The starting design is a 68-residue, three-helix minibinder that lays its second and third helices against a largely helical surface of RSC chromatin remodeling complex subunit RSC8. All structures and binding effects described here come from computational prediction, and none has been measured.

Target sequence: MVLAVAPFYDKHDPTAFDITDIWPAPQIVHPSIPERAKRYLEQAIASIHAPAGAVMLTASAVDAMLKEKGLKDGSLYSRIEAAATHHLITPEMASWAHEIRLDANDQRHSDEDASMPSEAEASKAVEFATALAQFLFVLPARVARGRAND

Starting binder: SAEEEFEGLSEEEAERKLREIMRRVSRLLRRLVRQGFSDPAAIRELIELRAQIVVLREMLEEFRRRRQ

Folding the sequences together gives this model.
Amino acid sequence: MVLAVAPFYDKHDPTAFDITDIWPAPQIVHPSIPERAKRYLEQAIASIHAPAGAVMLTASAVDAMLKEKGLKDGSLYSRIEAAATHHLITPEMASWAHEIRLDANDQRHSDEDASMPSEAEASKAVEFATALAQFLFVLPARVARGRAND
Amino acid sequence: SAEEEFEGLSEEEAERKLREIMRRVSRLLRRLVRQGFSDPAAIRELIELRAQIVVLREMLEEFRRRRQ
């Protein structure tokens, strides 16, 4: 039998809601997300109506996230590969990150053959980068907070 | 606990289990992104699956160390 009382914060359930949490938290403003990655994502969202720029900013956000995880050597390509090899991200998440990387590289080329992304494609890139931030930073922080409360 | 669930697995079994969990994480995360992370039960499941990944990764690292 569960009786709801004011001090739910003191329960031993690491997944219990904290009354002071805004749930769900805005995905890109969570304090556990690295500030540099957060700023890139905010700019990408603000630039969604200029999708080429939004995609490039999104790639910068992914890169900043992986650097924060200690993957500082090489290119964005090698950082994504290392993240997958070390099981920090799933193979599908690595595929998402590589799609963002390739799209951003296309936008840097001035060649007439480079296609411009749609707003929908840029929005999807932001969604994937946001999912990465949740997986890499927000979820571990929730687990650590639950353990501290024990 | 995740450690209890995976006791006794061979290296190959741990690798197979890790791949299975990774696929489930990817599907669940894609769904949560579409829903704006608004399903508390799904978020709890994702947290549990991530904890399982951490345990299996540590087991696989131990298997590799023992081969050196």
């Amino acid at each position: 039998m569960v009786l709801a009382v004011a001090p739910f914060y003191d329960k031993h359930d690491p997944t219990a809601f904290d009354i002071t949490d805004i749930w769900p938290a805005p995905q890109i403003v969570h304090p556990s997300i690295p500030e540099r990655a957060k700023r890139y994502l905010e700019q990408a969202i603000a630039s969604i109506h200029a999708p080429a720029g939004a995609v490039m900013l999104t790639a910068s956000a992914v890169d900043a996230m992986l650097k924060e995880k200690g993957l500082k050597d090489g290119s964005l390509y090698s950082r994504i590969e290392a993240a997958a090899t070390h099981h920090l991200i799933t193979p599908e998440m690595a595929s998402w990150a590589h799609e963002i990387r390739l799209d951003a590289n296309d936008q840097r080329h001035s060649d007439e053959d480079a296609s411009m992304p749609s707003e929908a494609e840029a929005s999807k890139a932001v969604e994937f980068a946001t999912a990465l931030a949740q997986f890499l930073f927000v979820l571990p922080a929730r687990v650590a907070r639950g353990r501290a409360n024990d | 606990s995740a450690e209890e669930e995976f006791e006794g697995l061979s290296e190959e079994e741990a690798e197979r289990k890790l791949r299975e969990i990774m696929r489930r994480v990817s599907r669940l995360l894609r769904r949560l992104v579409r829903q704006g992370f608004s399903d508390p039960a799904a978020i709890r499941e994702l947290i549990e699956l991530r904890a399982q990944i951490v345990v299996l990764r540590e087991m696989l690292e131990e298997f590799r160390r023992r081969r050196q």

Binder helix 2 runs from target His87, past Thr90, Glu92 and Trp96, to Ala131. Along it, binder Ser26 hydrogen-bonds to target Thr90, and binder Arg30 forms a salt bridge with target Glu92. Helix 3 covers a hydrophobic patch around target Phe135 and Leu139. Every mutation below is in the binder.

## Design 1: Val54Met

Consider Val54Met, at a helix 3 position with no steady target contact. Relative to the starting design, predicted affinity is essentially neither raised nor lowered. Methionine finds no lasting partner either, which probably explains the indifference, and valine stays.

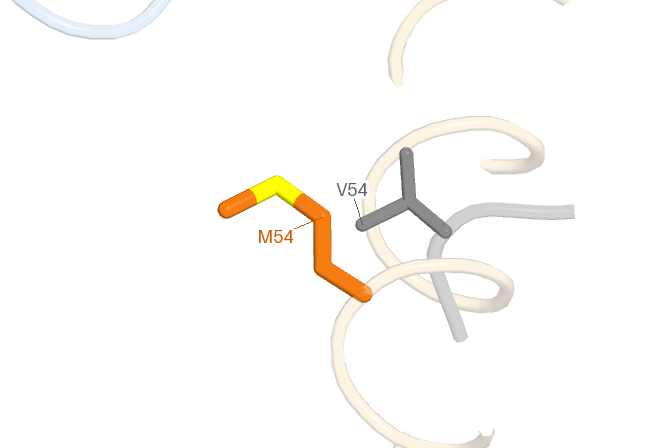
Val54Met, with the old side chain gray and the new one orange; target residues, blue in these close-ups, are too distant to be drawn here. Throughout, dashed lines are the polar contacts of just the one model drawn; the description keeps to bonds found in a majority of the models.

## Design 2: Leu29Lys, Arg44Tyr, Arg50Lys

Binder Leu29 rests against target Met93, Trp96 and Ala131, while binder Arg44 has no steady partner. Binder Arg50 lies across target Phe135, Leu139 and Pro140, hydrogen-bonding to the Phe135 backbone. Basically, these three mutations push predicted binding sharply downward, and no reliable pose emerges. Burying a charge at position 29 is a likely cause, though it is not tested alone.

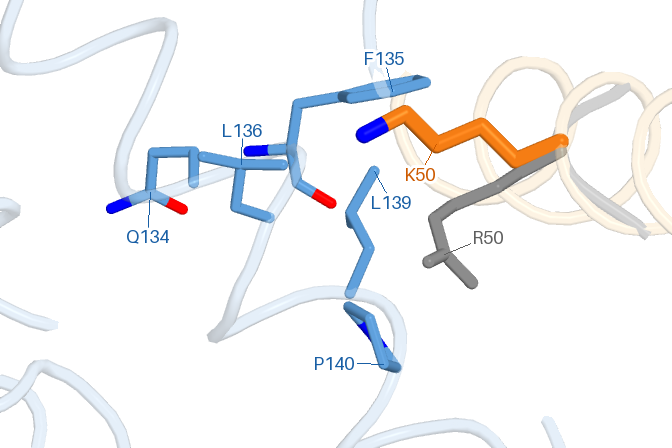
Arg50Lys, laid onto the earlier pose, with target Phe135, Leu139 and Pro140.

## Design 3: Leu18Phe, Arg30His

On helix 2, Leu18 touches target His87, and binder Arg30 pairs with target Glu92 while leaning on Trp96. Under Leu18Phe and Arg30His, predicted affinity moves downward. The binder's placement becomes uncertain. A shorter, mostly neutral histidine would struggle to keep the salt bridge, but the bulkier phenylalanine may also contribute.

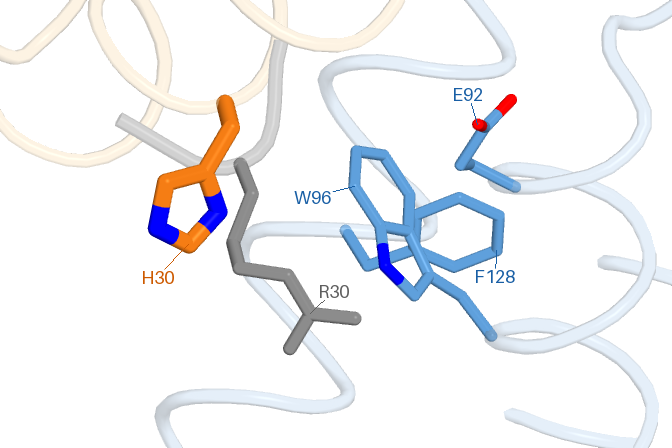
Arg30His with target Glu92, Trp96 and Phe128.

## Design 4: Ile43Lys

Consider Ile43Lys, which replaces a helix 3 contact with target Trp23. Relative to the starting design, still the best so far, predicted affinity is lowered. There is no dependable pose to inspect, but lysine plausibly suits this aromatic neighbor less well than isoleucine does.

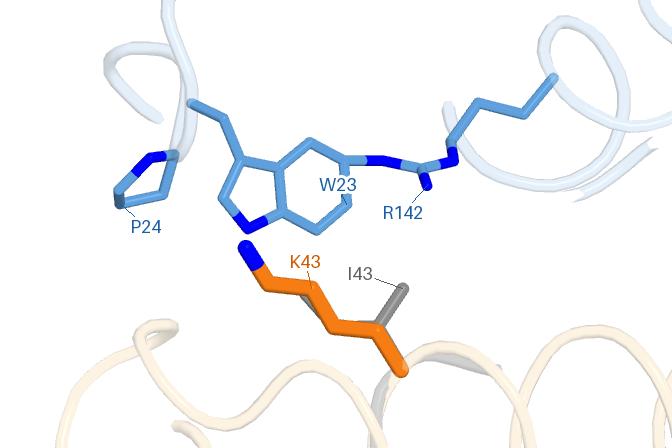
Ile43Lys, laid onto the earlier pose, with target Trp23, Pro24 and Arg142.

## Design 5: Met22Gln

Binder Met22, on helix 2, sits against target His87, Thr90 and Pro91. Basically, Met22Gln pushes predicted binding strongly upward, making this the best design so far.

Glutamine keeps target Thr90 and Pro91 as the pose shifts. Binder Arg19 now reaches target Pro91 and forms a salt bridge with Glu92, and binder Ser26 meets target Trp96, although binder Leu29 leaves target Met93 and Trp96. A polar amide may suit this partly polar edge, letting helix 2 settle differently.

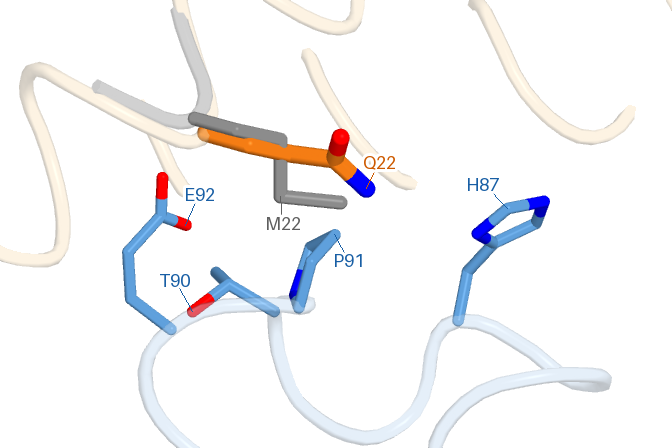
Met22Gln, with the old binder laid onto the new pose, beside target His87, Thr90, Pro91 and Glu92.

## Design 6: Gln22Met, Phe37Gln, Ile47Leu

Binder Gln22 contacts target Thr90 and Pro91, the binder's loop residue Phe37 touches target Gln134, and binder Ile47 grazes target Leu139 and Val143. Under these three mutations, predicted affinity moves far downward, leaving no trustworthy pose. Undoing the glutamine gain probably accounts for some of this, but the other effects cannot be separated.

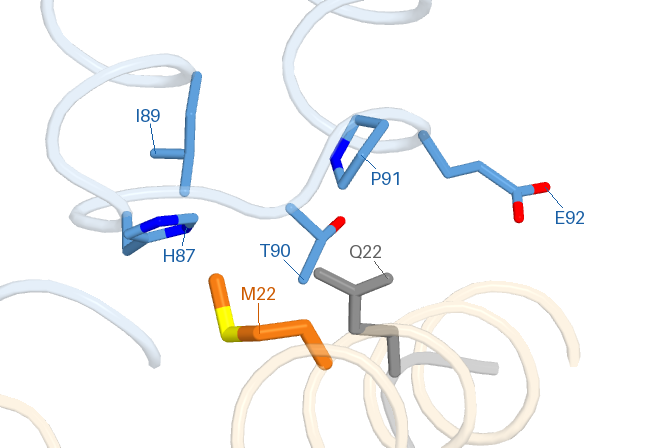
Gln22Met with target His87, Thr90 and Pro91.

## Design 7: Gln22Arg, Arg50Leu

Consider Gln22Arg, beside target Thr90 and Pro91, together with Arg50Leu, where arginine contacts target Phe135 and Pro140. Relative to the best design so far, predicted affinity is greatly lowered. No clear docking emerges. Arginine may be too large at position 22, and leucine cannot supply the old hydrogen bond to the target's Phe135 backbone; either could matter.

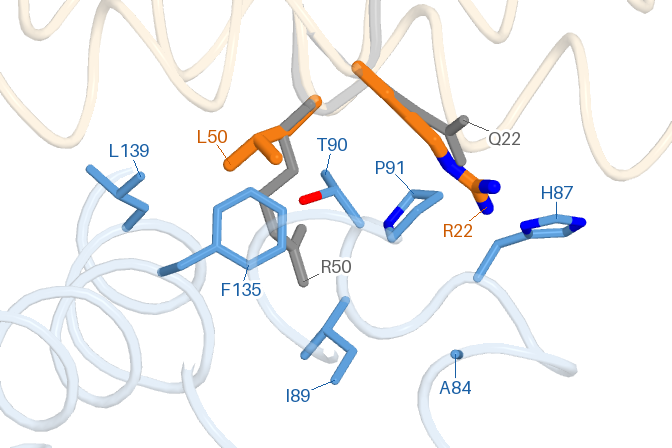
Arg50Leu and Gln22Arg, laid onto the earlier pose, with target His87, Thr90, Pro91, Phe135 and Leu139.

## Design 8: Val33Thr, Ile43Val, Ile47Val

Binder Val33 touches target Trp23 and Ala131. On helix 3, Ile43 brushes target Arg142, and binder Ile47 skims target Leu139 and Val143. Basically, the three mutations push predicted binding downward.

The new threonine meets target Thr130 and Ala131, position 43 loses contact, and position 47 keeps its light touch. Binder Arg19 also surrenders target Glu92 to binder Arg30, suggesting that the arrangement gained with glutamine is partly undone.

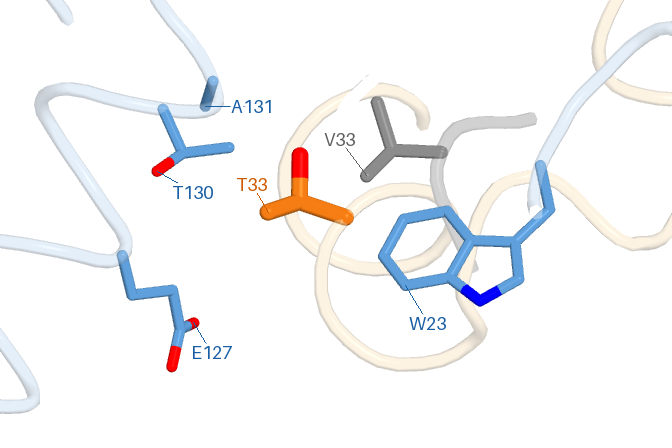
Val33Thr with target Trp23, Glu127, Thr130 and Ala131.

## Design 9: Leu18Asn

Binder Leu18 now only grazes target His87. Under Leu18Asn, predicted affinity moves steeply downward, and the pose is unresolved. So slight a contact does not explain the loss. Leucine may support the binder's own fold, whereas asparagine is polar and a poor helix former.

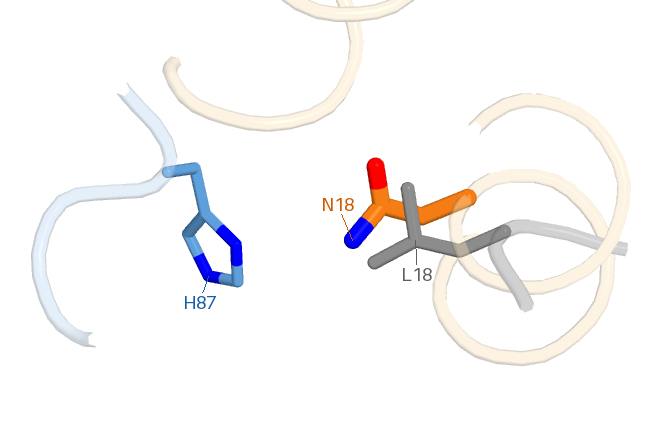
Leu18Asn beside target His87.

## Design 10: Ser26Gly

Consider Ser26Gly, in the middle of helix 2, where serine hydrogen-bonds to target Thr90 and nestles against Glu92 and Trp96. Relative to the best design so far, predicted affinity is much lowered. The binder has no convincing placement, probably because glycine both removes the hydroxyl and loosens the helix.

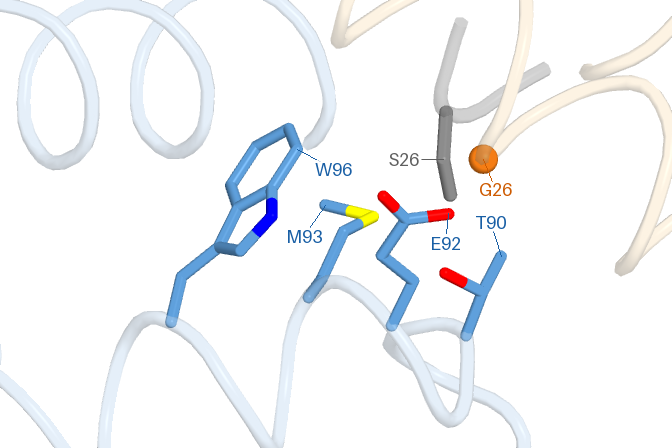
Ser26Gly with target Thr90, Glu92, Met93 and Trp96.

## Design 11: Arg19Lys

Binder Arg19 lies against target Pro91 and pairs with Glu92. Basically, Arg19Lys pushes predicted binding downward. Lysine holds neither contact, and binder Arg30 switches its salt bridge from target Glu127 to Glu92. Positive charge alone seems insufficient; arginine's reach and broad guanidinium group probably matter.

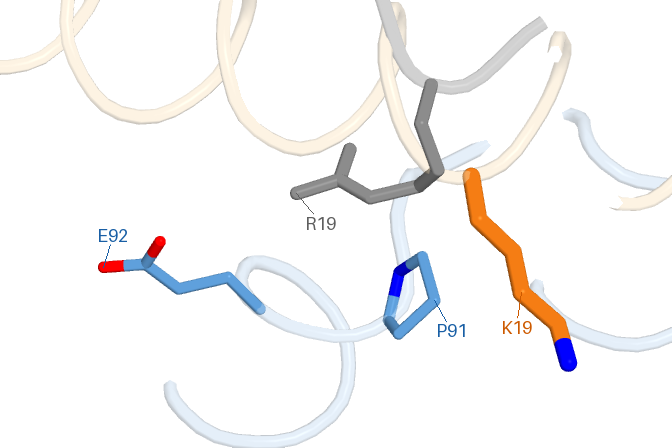
Arg19Lys with target Pro91 and Glu92.

## Design 12: Glu12Ala, Val54Met, Arg57Lys

Binder Glu12 and Val54 have no steady target partners, while Arg57, on helix 3, rests on target His87. Under these three mutations, predicted affinity moves upward, and all are carried forward alongside Gln22.

Binder Lys57 keeps target His87 and adds a hydrogen bond to the His86 backbone, while the other two positions still lack steady contacts. That bond is a plausible contributor, since Val54Met alone was neutral earlier, but an indirect effect of either companion remains possible.

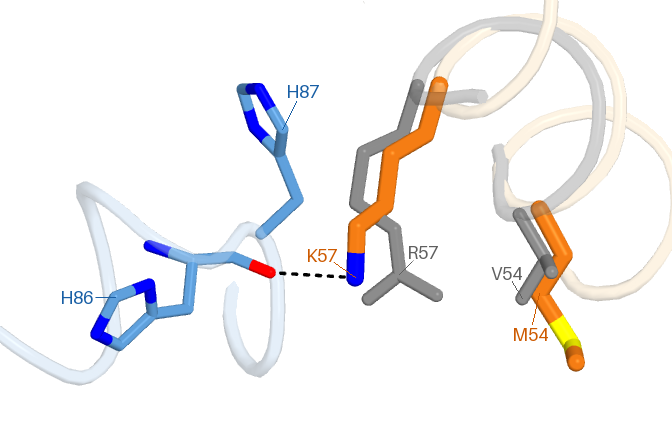
Arg57Lys and Val54Met with target His86 and His87.

## Design 13: Arg23Gly, Leu29Lys

Consider Arg23Gly and Leu29Lys on helix 2, where the arginine brushes target Glu92 and the leucine sits against target Ala131 and Phe135. Relative to design 12, predicted affinity is greatly lowered. The binder adopts a different pose in which neither new residue holds the target. As in design 2, lysine probably fits this hydrophobic site poorly, though glycine may also weaken the helix.

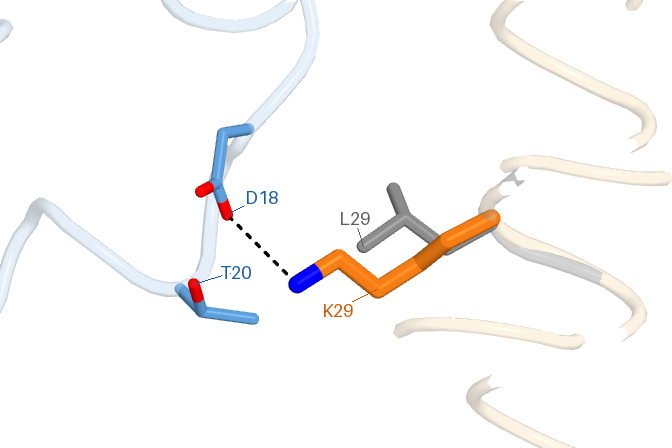
Leu29Lys, with the old binder laid onto the new pose, near target Asp18 and Thr20.

## Design 14: Ser26Arg, Val33Met

Binder Ser26 hydrogen-bonds to target Thr90 and Glu92. Binder Val33 touches target Thr130 and Ala131, and its backbone bonds to target Gln27. Basically, the two mutations push predicted binding far downward.

The binder docks differently, with the arginine against target Ala52, Met56 and Gln107 and the methionine on target Leu57. These new contacts likely reflect larger side chains failing to fit the original site.

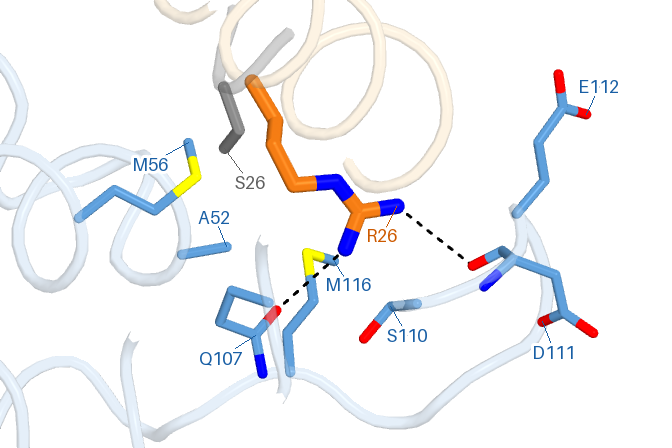
Ser26Arg, with the old binder laid onto the new pose, among target Ala52, Met56, Gln107 and Asp111.

## Design 15: Ser26Gly

In design 12, binder Ser26 touches target Trp96 as well as bonding to Thr90 and Glu92. Under Ser26Gly in this background, predicted affinity moves sharply downward. Glycine merely skims target Glu92 and Trp96, the hydrogen bonds vanish, and binder Arg19 loses target Pro91 and Glu92. The serine appears to position its neighbors too.

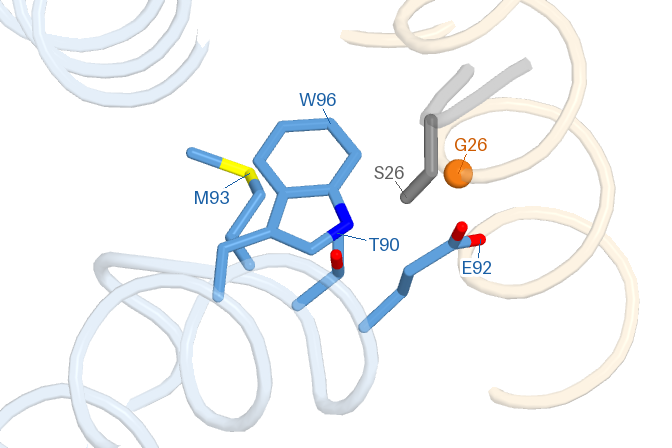
Ser26Gly beside target Thr90, Glu92, Met93 and Trp96.

## Design 16: Gln22Glu, Ala42Gly

Consider Gln22Glu, next to target Thr90 and Pro91, with Ala42Gly at a helix 3 position lacking steady target contact. Relative to the best design so far, predicted affinity is much lowered. Glutamate keeps both contacts and adds a hydrogen bond to target His87, yet target Glu92 loses its bonds to binder Arg19 and Ser26. The added negative charge may disturb that network, and glycine may destabilize helix 3.

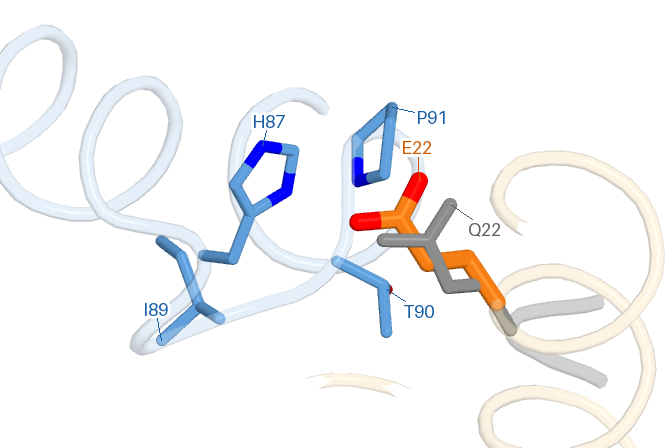
Gln22Glu with target His87, Ile89, Thr90 and Pro91.

## Design 17: Val33Thr, Arg50Val

Binder Val33 contacts target Gln27, Thr130 and Ala131, while binder Arg50 covers target Phe135, Leu139 and Pro140. Basically, this pair pushes predicted binding upward, and both mutations are kept.

The pose shifts, placing threonine against target Glu127, Thr130 and Ala131, and valine against target Phe135, Leu139 and Val143. Binder Ala51 also reaches target Val143, and binder Glu3 pairs with target Arg147, though the bond to target His86 is lost. A compact, uncharged side chain may seat helix 3 better on this hydrophobic patch. Neither mutation is isolated, however, and Val33Thr also appeared in the less favorable design 8.

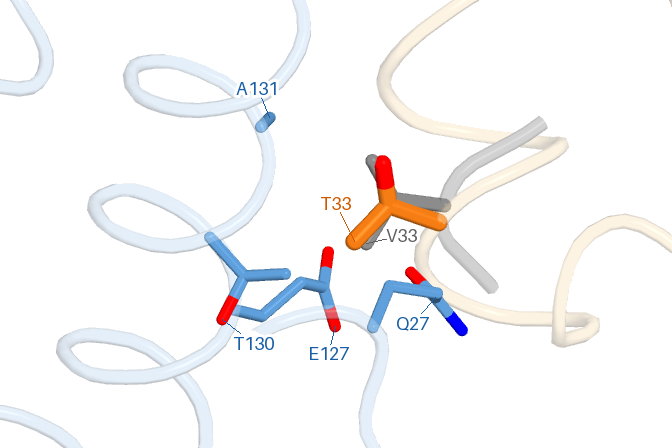
Val33Thr with target Gln27, Glu127, Thr130 and Ala131.

## Design 18: Gln22Met, Thr33Val

Binder Gln22 now touches target Thr90, and binder Thr33 meets target Glu127, Thr130 and Ala131. Under these two reversions, predicted affinity moves far downward from design 17. The pose shifts, with methionine on target Ile89, Thr90 and Phe135, and valine on target Phe128. Binder Arg19 loses target Pro91 and Glu92, suggesting that the greasier residues draw helix 2 away from its polar anchors.

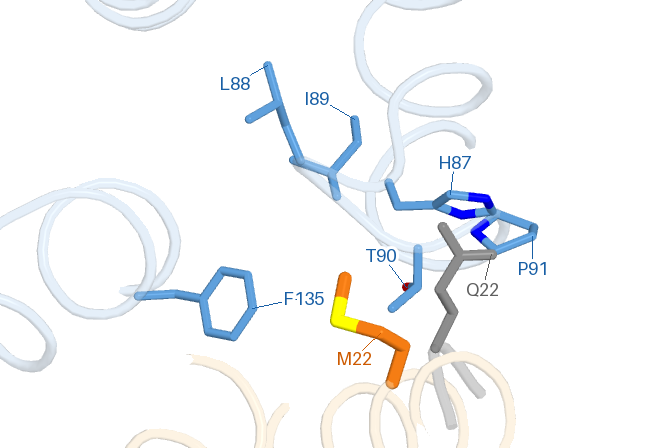
Gln22Met with target His87, Ile89, Thr90 and Phe135.

## What the target wants

Design 17 is the best overall, with predicted binding far better than the start. It carries Glu12Ala, Met22Gln, Val33Thr, Arg50Val, Val54Met and Arg57Lys.

Final binder: SAEEEFEGLSEAEAERKLREIQRRVSRLLRRLTRQGFSDPAAIRELIELVAQIMVLKEMLEEFRRRRQ

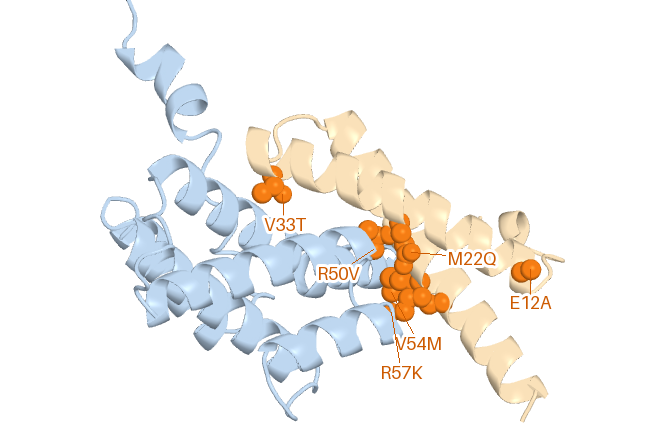
The final complex, with the target pale blue, the binder pale orange and side chains that differ from the start as orange spheres.

The predictions favor a precise polar arrangement facing target Thr90, Pro91 and Glu92: a long arginine at binder position 19, a neutral glutamine at 22 and a small, hydrogen-bonding serine at 26. Single mutations support each choice, along with leucine at 18. Further along the binder, Arg30 and Arg34 pair with target Glu127, and Thr33 on the same helix fits beside them.

Against target Phe135, Leu139 and Val143, the predictions favor hydrophobic side chains, supplied by binder Val25, Leu29, Leu46, Val50, Ala51, Ile53 and Met54. At the edges, binder Lys57 bonds to the backbone of target His87, and binder Glu3 pairs with target Arg147. These preferences rest on modelled contacts and combined mutations, so they are less certain.

In the binder, the predictions argue against asparagine at 18, lysine at 19 or 43, methionine at 22 and glycine at 26. More tentatively, they disfavor charge at 22 or 29 and bulk at 26. A new contact is expected to be a poor trade if it disrupts the network around target Glu92.